Editing a minibinder against a Marinicella thioredoxin

The target is a thiol-disulfide isomerase/thioredoxin from Marinicella.

Target sequence: MCSIQSSKADNAVALQYVDYEQWTTQLAQYPDKIVVVDFWATWCSSCLERFPHMVTMNKNFQNKGIQFVSMLLEDPQEPEAIERAERFLNKQFTTEPNSGFDHYFMTENLMISFEKLDLIGIPAVFIYDRQGQLAHRLTGDNPNNQFSEQDIENALNQMLSNGQ

Starting binder: DEDEDEDEDEKERKEARLRILLYLANLYADAEAAGNDKAAKRVAHFMKMVMEDDGITPEEVQFLRDYLDERRRERNQ

Modelled complex:
Amino acid sequence: MCSIQSSKADNAVALQYVDYEQWTTQLAQYPDKIVVVDFWATWCSSCLERFPHMVTMNKNFQNKGIQFVSMLLEDPQEPEAIERAERFLNKQFTTEPNSGFDHYFMTENLMISFEKLDLIGIPAVFIYDRQGQLAHRLTGDNPNNQFSEQDIENALNQMLSNGQ
Amino acid sequence: DEDEDEDEDEKERKEARLRILLYLANLYADAEAAGNDKAAKRVAHFMKMVMEDDGITPEEVQFLRDYLDERRRERNQ
């Protein structure tokens, strides 16, 4: 019974709570879709700065078989962190509440999440091909070596050109 | 007022940074206690990224250092 997944009735977005196993199941439920996963957190300023570009990309790549996903990484025992994230997402989707952009919260503690997702840092964007295989792994090691919006768009355009 | 809203957002972000650092510090301490060096190094790397992403004060660094030392003393008694 997932009718209580959002505690606020007027939210423009809904966070879906998943542990790692549930996330891998959800990923498999996007058959024949390129899946773009934006790993973010409210403490990550560069994640927040980049997110509006992801919203724009979601709109620009509509009807191309691409599923955009946000994966929130926060302390699962701090409900205020989740509320901050929801406020941010609602602001991003004020004019497009049914954008097709799916939003998840990883319920594992962050030590487990970092290991299972093989994350070396955030912001990070993983792009899975239509067969569910990881095709692109865009990560920043430090503030001076970040991937760009153009890197994401280039990867998507390359995959679309190759039928991936 | 827009300036006042930006000040409150910045304050909230700084408070969130400290809370996430304390959470990560506890995960780091747990990994150390378990002898899980790979997990401890990964968590420490994320803590470093949090500290460098939005700037941390020397006072906050010292607070975190003292906190971790206390956790170690509690385990090594």

All structures and outcomes here are model predictions, and none has been tested experimentally.

Problem: Should I expect the binder edits arginine 13 to methionine, valine 43 to isoleucine and phenylalanine 46 to tryptophan to boost binding?

Solution: No, expect a steep decline. The variant has no reliable pose, so the starting design remains the current lead. Its Phe46, on helix 2, lies against a largely hydrophobic target patch including Trp43, Phe114 and Ile120, while its Val43 touches target Met111. Enlarging both may crowd this surface.

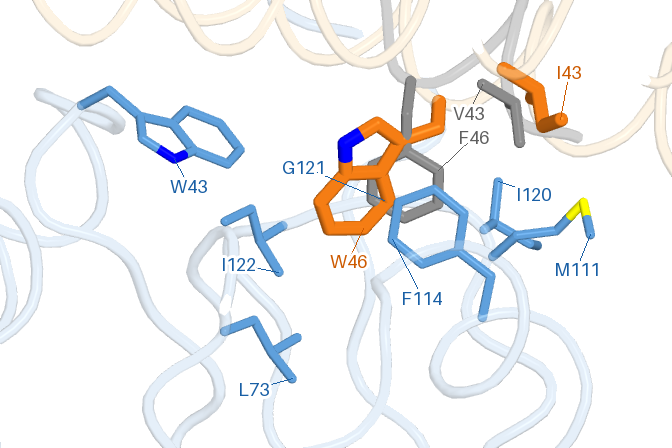
Phenylalanine 46 to tryptophan and valine 43 to isoleucine near target Trp43, Met111 and Phe114, with old side chains gray, new ones orange and target residues blue. Here and below, any dashes link polar atoms that lie close in one sampled model; the text goes by what most predictions agree on, which may be fewer bonds.

Problem: Is a variant with glutamate 12 to glutamine, arginine 19 to leucine and methionine 49 to isoleucine predicted to bind weaker than the current lead, or stronger?

Solution: Much weaker, most likely, so the edits are dropped. No dependable complex emerges. On binder helix 1, Glu12 and Arg19 form salt bridges with target Arg87 and Glu78, and neutral replacements can keep neither. The edit at binder Met49, which touches target Gly121, may also contribute.

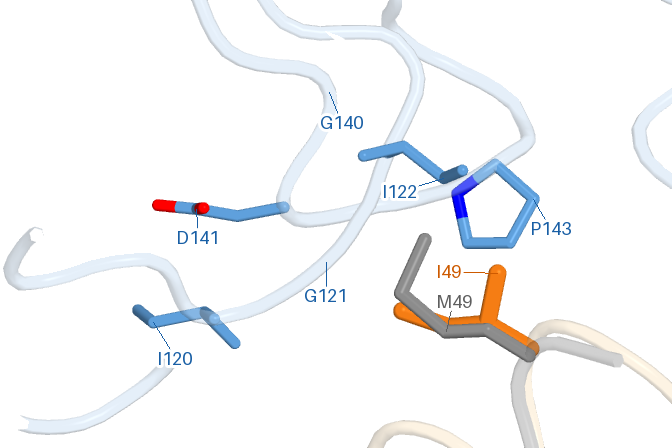
Methionine 49 to isoleucine near target Ile120, Gly121 and Ile122.

Problem: In which direction do phenylalanine 46 to methionine and methionine 49 to valine shift predicted affinity?

Solution: Upward; affinity likely rises, and this becomes the current lead. Binder Met46 keeps target Trp43 and Phe114, gains Leu110 and leaves the stretch from Leu119 to Ile122. Binder Val49 trades target Gly121 for Trp43 and Cys44. A flexible chain and a smaller neighbor may settle better here, though neither can be credited alone.

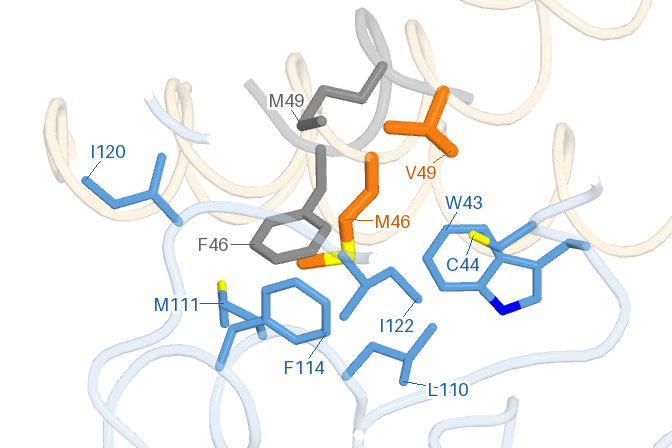
Phenylalanine 46 to methionine and methionine 49 to valine near target Trp43, Cys44 and Phe114.

Problem: Is combining tyrosine 23 to asparagine, valine 43 to leucine and histidine 45 to tryptophan harmful or helpful?

Solution: Very harmful, the prediction suggests. The pose becomes uncertain and the current lead stays. Its Tyr23 rests on target Asp75 and Leu110 and hydrogen bonds to the latter's backbone, a reach asparagine probably lacks. The other edits add bulk beside target Met111 and Ile120.

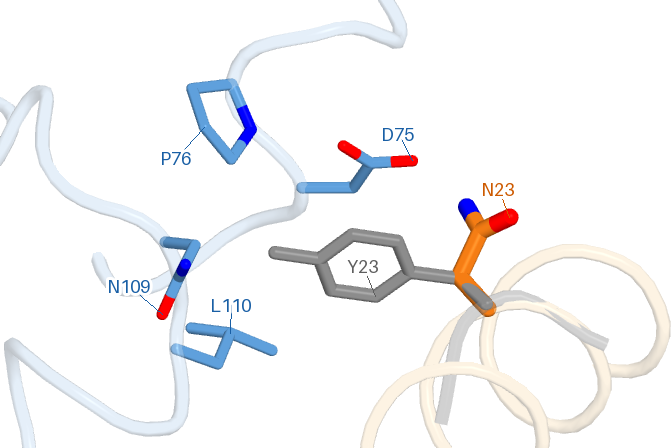
Tyrosine 23 to asparagine, overlaid on the earlier pose, near target Asp75 and Leu110.

Problem: Should I expect glutamate 12 to lysine and leucine 24 to asparagine to boost binding?

Solution: No, expect a sharp decline, and neither is kept. The model cannot place this variant reliably. Lysine puts a positive charge where binder Glu12 pairs with target Arg87, plausibly turning attraction into repulsion. Binder Leu24 only grazes target Leu110, but asparagine could destabilize its helix.

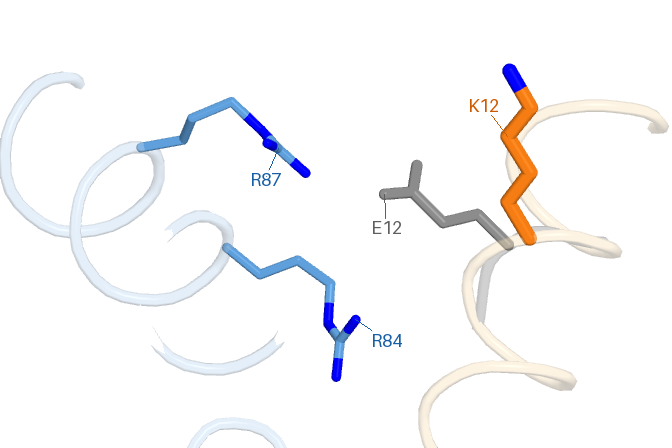
Glutamate 12 to lysine, overlaid on the earlier pose, near target Arg84 and Arg87.

Problem: Is a variant with arginine 19 to tyrosine, leucine 27 to histidine and leucine 64 to isoleucine expected to bind weaker or stronger?

Solution: Stronger, most likely, and it becomes the current lead. Binder Arg19 pairs with target Glu78 but sits near the like-charged Arg84. Binder Tyr19 avoids that repulsion, lies against target Asp75 and Glu78, and hydrogen bonds to Asp75, which may explain the gain. Binder His27 still touches target Met111, while Ile64, on helix 3, makes no lasting contact.

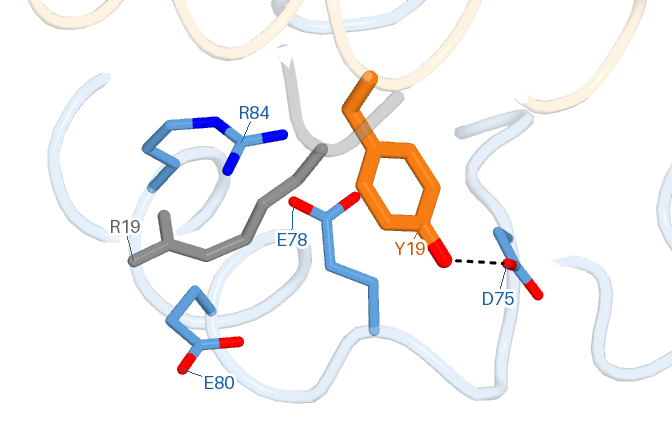
Arginine 19 to tyrosine near target Asp75, Glu78 and Arg84.

Problem: Which way do glutamate 12 to proline, leucine 24 to histidine and aspartate 53 to glutamate shift modelled affinity?

Solution: Downward; affinity likely drops a long way, so the current lead holds. No convincing pose remains. Proline removes the salt bridge to target Arg87 and tends to disrupt helices. Binder Asp53 hydrogen bonds to the target's Ser45 backbone and Ser46, which a longer side chain might overshoot.

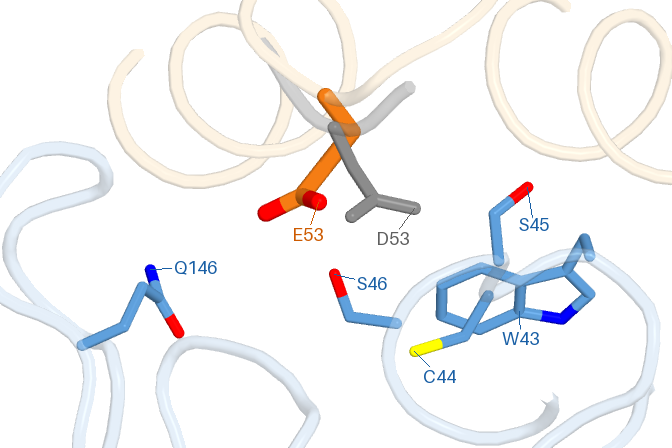
Aspartate 53 to glutamate, overlaid on the earlier pose, near target Ser45 and Ser46.

Problem: Is combining aspartate 5 to glycine, isoleucine 20 to valine and proline 58 to leucine harmful or helpful?

Solution: Neither, by prediction, and the edits are not kept. Binder positions 5 and 58 have no stable target contact before or after. Binder Val20 meets target Trp43 as Ile20 does, so a slightly smaller branched side chain seems sufficient.

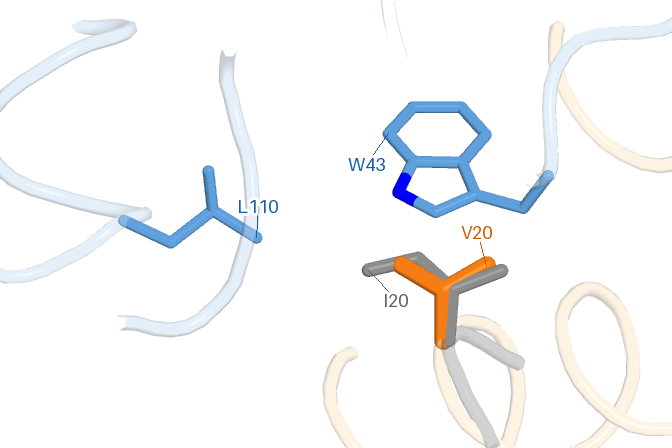
Isoleucine 20 to valine near target Trp43 and Leu110.

Problem: Should I expect glutamate 12 to proline, arginine 42 to phenylalanine and valine 43 to glutamine to boost binding?

Solution: No, expect a large decline. The variant lacks a trustworthy pose and is discarded. Binder Arg42 hydrogen bonds to the backbone of target Phe114 and Leu119, which a phenyl ring cannot do. With proline again replacing binder Glu12, both helices probably lose an anchor.

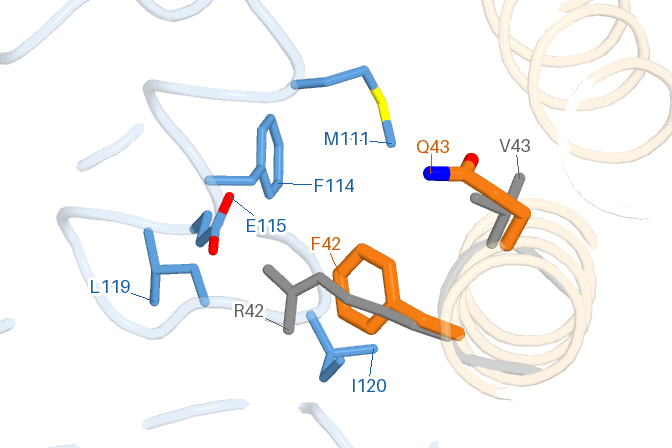
Arginine 42 to phenylalanine and valine 43 to glutamine, overlaid on the earlier pose, near target Met111, Phe114 and Leu119.

Problem: Is a variant with arginine 17 to glycine, arginine 42 to methionine and glutamate 52 to aspartate predicted to bind weaker or stronger?

Solution: Far weaker, most likely, so the current lead stands. Binder Met42 touches target Phe114 but loses arginine's backbone hydrogen bonds. Binder Asp52 gives up target Pro143, and Gly17 loses a glancing contact with target Trp43. Binder His45 and Asp53 also shed hydrogen bonds, suggesting that helix 2 loosens.

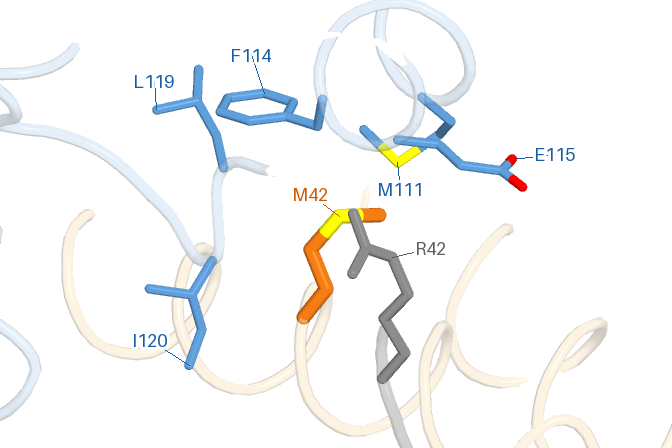
Arginine 42 to methionine near target Phe114, Leu119 and Ile120.

Problem: In which direction do isoleucine 20 to valine, histidine 27 to tyrosine and arginine 42 to lysine shift computed affinity?

Solution: Neither direction; affinity is likely unchanged, and the current lead stays. Binder Lys42 loses the backbone hydrogen bonds but keeps a positive charge and contact with target Ile120. Binder Tyr27 and Tyr23 gain hydrogen bonds to target Asn109, and Val20 still meets target Trp43. Perhaps charge suffices at position 42, or the new bonds compensate.

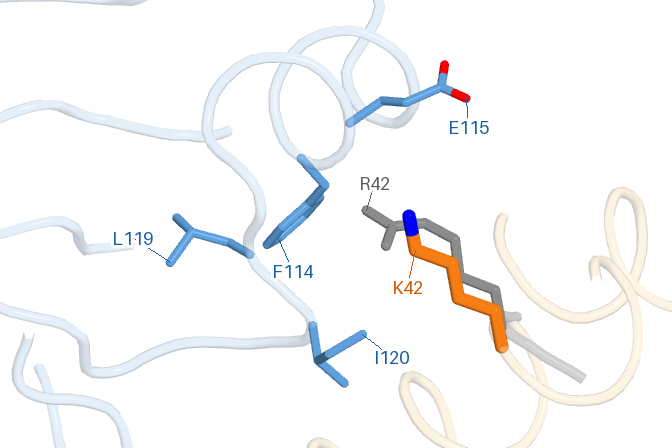
Arginine 42 to lysine near target Phe114, Leu119 and Ile120.

Problem: Is combining isoleucine 20 to alanine, valine 43 to isoleucine and lysine 48 to arginine harmful or helpful?

Solution: Markedly harmful, the model suggests, so none is kept. Binder Ala20 still touches target Trp43, but probably covers less of its ring than isoleucine or valine. Binder Ile43 presses on target Met111, and Arg48 loses a faint contact with target Pro143. Binder Tyr19, His45 and Met46 lose contacts too, hinting at a shifted fit.

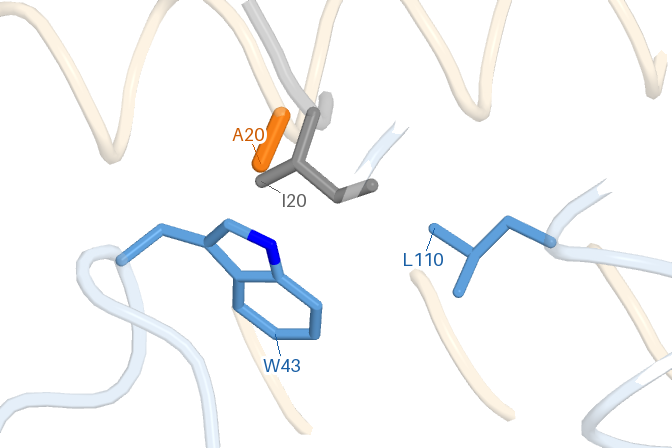
Isoleucine 20 to alanine near target Trp43 and Leu110.

Problem: Should I expect alanine 16 to isoleucine, arginine 17 to glutamine and tyrosine 23 to phenylalanine to boost binding?

Solution: No, expect a heavy decline, leaving the current lead in place. The complex cannot be modelled with confidence. Binder Ala16 sits against target Trp43 and Arg84, where isoleucine may not fit. Phenylalanine also removes the hydroxyl from binder Tyr23, whose neighbors include the polar target Asp75.

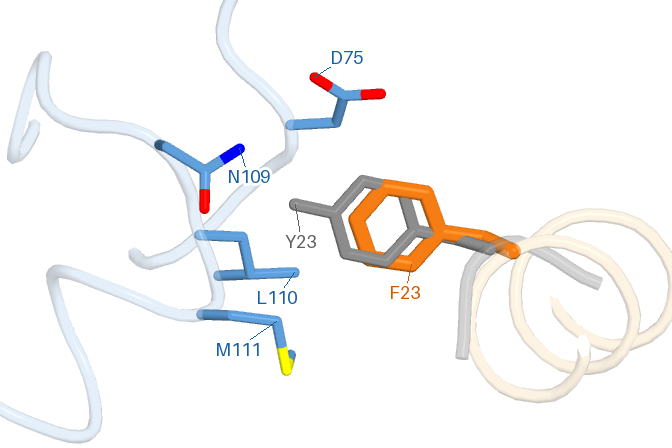
Tyrosine 23 to phenylalanine, overlaid on the earlier pose, near target Asp75, Leu110 and Met111.

Problem: Is a variant with leucine 24 to isoleucine, arginine 42 to glutamine and valine 50 to alanine expected to bind weaker or stronger?

Solution: Much weaker, most likely, and it is set aside. No clear pose is found. Glutamine lacks the charge and reach of binder Arg42, and alanine trims binder Val50 where it meets target Trp43. Either could matter, while binder Leu24 only brushes target Met111.

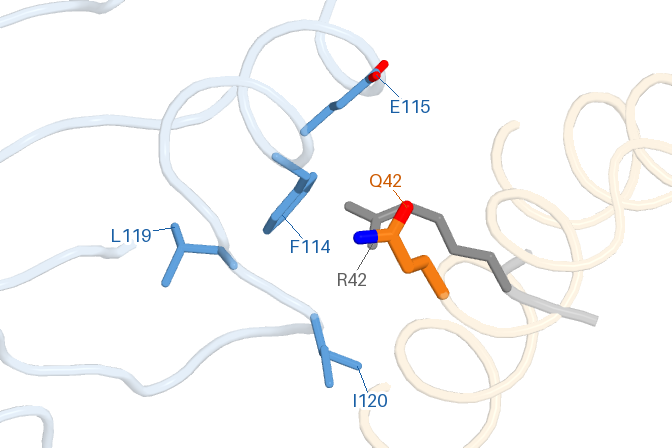
Arginine 42 to glutamine near target Phe114, Glu115 and Leu119.

Problem: Which way do leucine 18 to arginine, glutamate 52 to valine and aspartate 54 to asparagine shift predicted affinity?

Solution: Upward; affinity likely rises, making this the current lead. Binder Asn54 keeps aspartate's hydrogen bond to target Ser45 and adds bonds to the backbone of target Trp43 and Ser45, plausibly because an amide can donate as well as accept. Binder Val52 offers target Pro143 a nonpolar partner, and Arg18 makes no lasting contact. Their shares of the gain are unresolved.

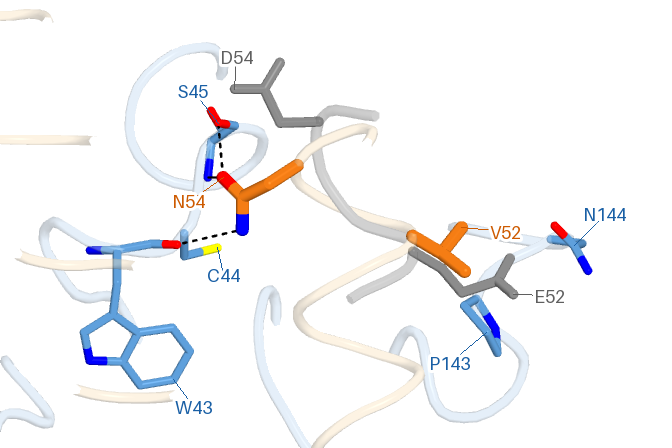
Aspartate 54 to asparagine and glutamate 52 to valine near target Trp43, Ser45 and Pro143.

Problem: Is combining glutamate 10 to aspartate, arginine 17 to alanine and histidine 45 to arginine harmful or helpful?

Solution: Neither, as modelled, so the current lead stays. Binder Arg45 keeps target Ile120 but loses histidine's hydrogen bond to the target Asp141 backbone. Binder Ala17 only skims target Trp43, and position 10 stays clear of the target. Binder Asn54 loses its bonds to target Ser45, which binder Arg13 and Asp53 now rest against, perhaps offsetting the losses.

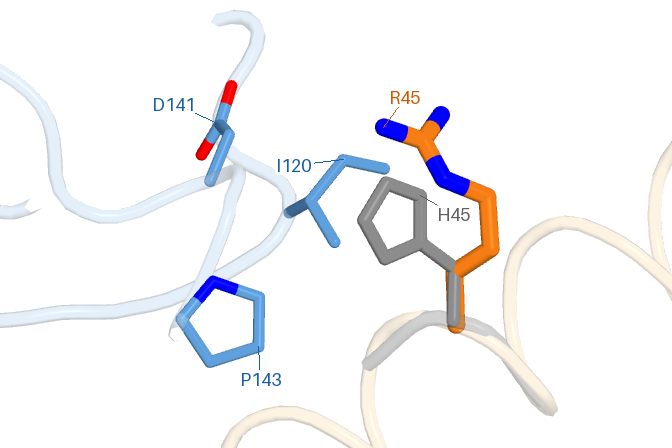
Histidine 45 to arginine near target Ile120, Asp141 and Pro143.

The best design overall carries Arg18, Tyr19, His27, Met46, Val49, Val52, Asn54 and Ile64. It is predicted to bind far better than the start, with a confidently modelled interface.

Final binder: DEDEDEDEDEKERKEARRYILLYLANHYADAEAAGNDKAAKRVAHMMKVVMVDNGITPEEVQFIRDYLDERRRERNQ

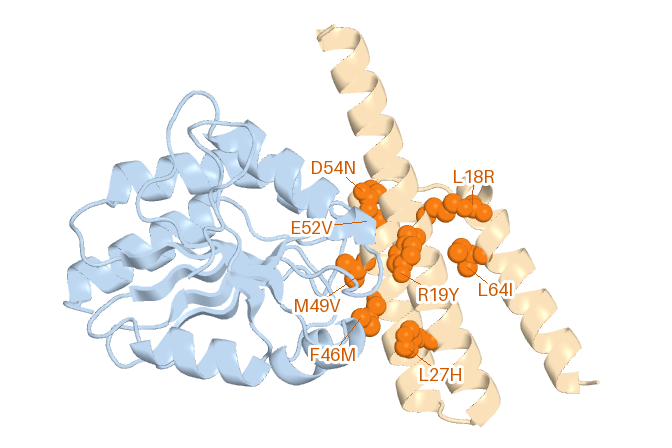
The whole final complex, with the target pale blue, the binder pale orange and side chains that differ from the start as orange spheres.

What does this target want? Since edits came in groups, individual preferences are inferences. The predictions favor modest hydrophobic side chains around target Trp43: binder Ala16, isoleucine or valine at 20, and Val50. Beside target Met111 and Phe114 they favor a flexible binder Met46, introduced together with Val49, and against target Pro143 a nonpolar binder Val52.

Around that core, they favor an acidic binder Glu12 facing target Arg87, tyrosines at 19 and 23 beside target Asp75, and histidine or tyrosine at 27 against target Met111. Binder position 42 appears to want a long, positive side chain, and 45 accepts histidine or arginine. Binder Asp53 and Asn54 supply short hydrogen-bonding groups near target Ser45 and Ser46.

The predictions argue against losing the charge at binder positions 12 or 42, shrinking 20 or 50 to alanine, and adding bulk at 16, 43 or 46. Every variant replacing binder Tyr23 or Leu24 is also predicted to fare much worse, though Leu24's slight contact does not explain why.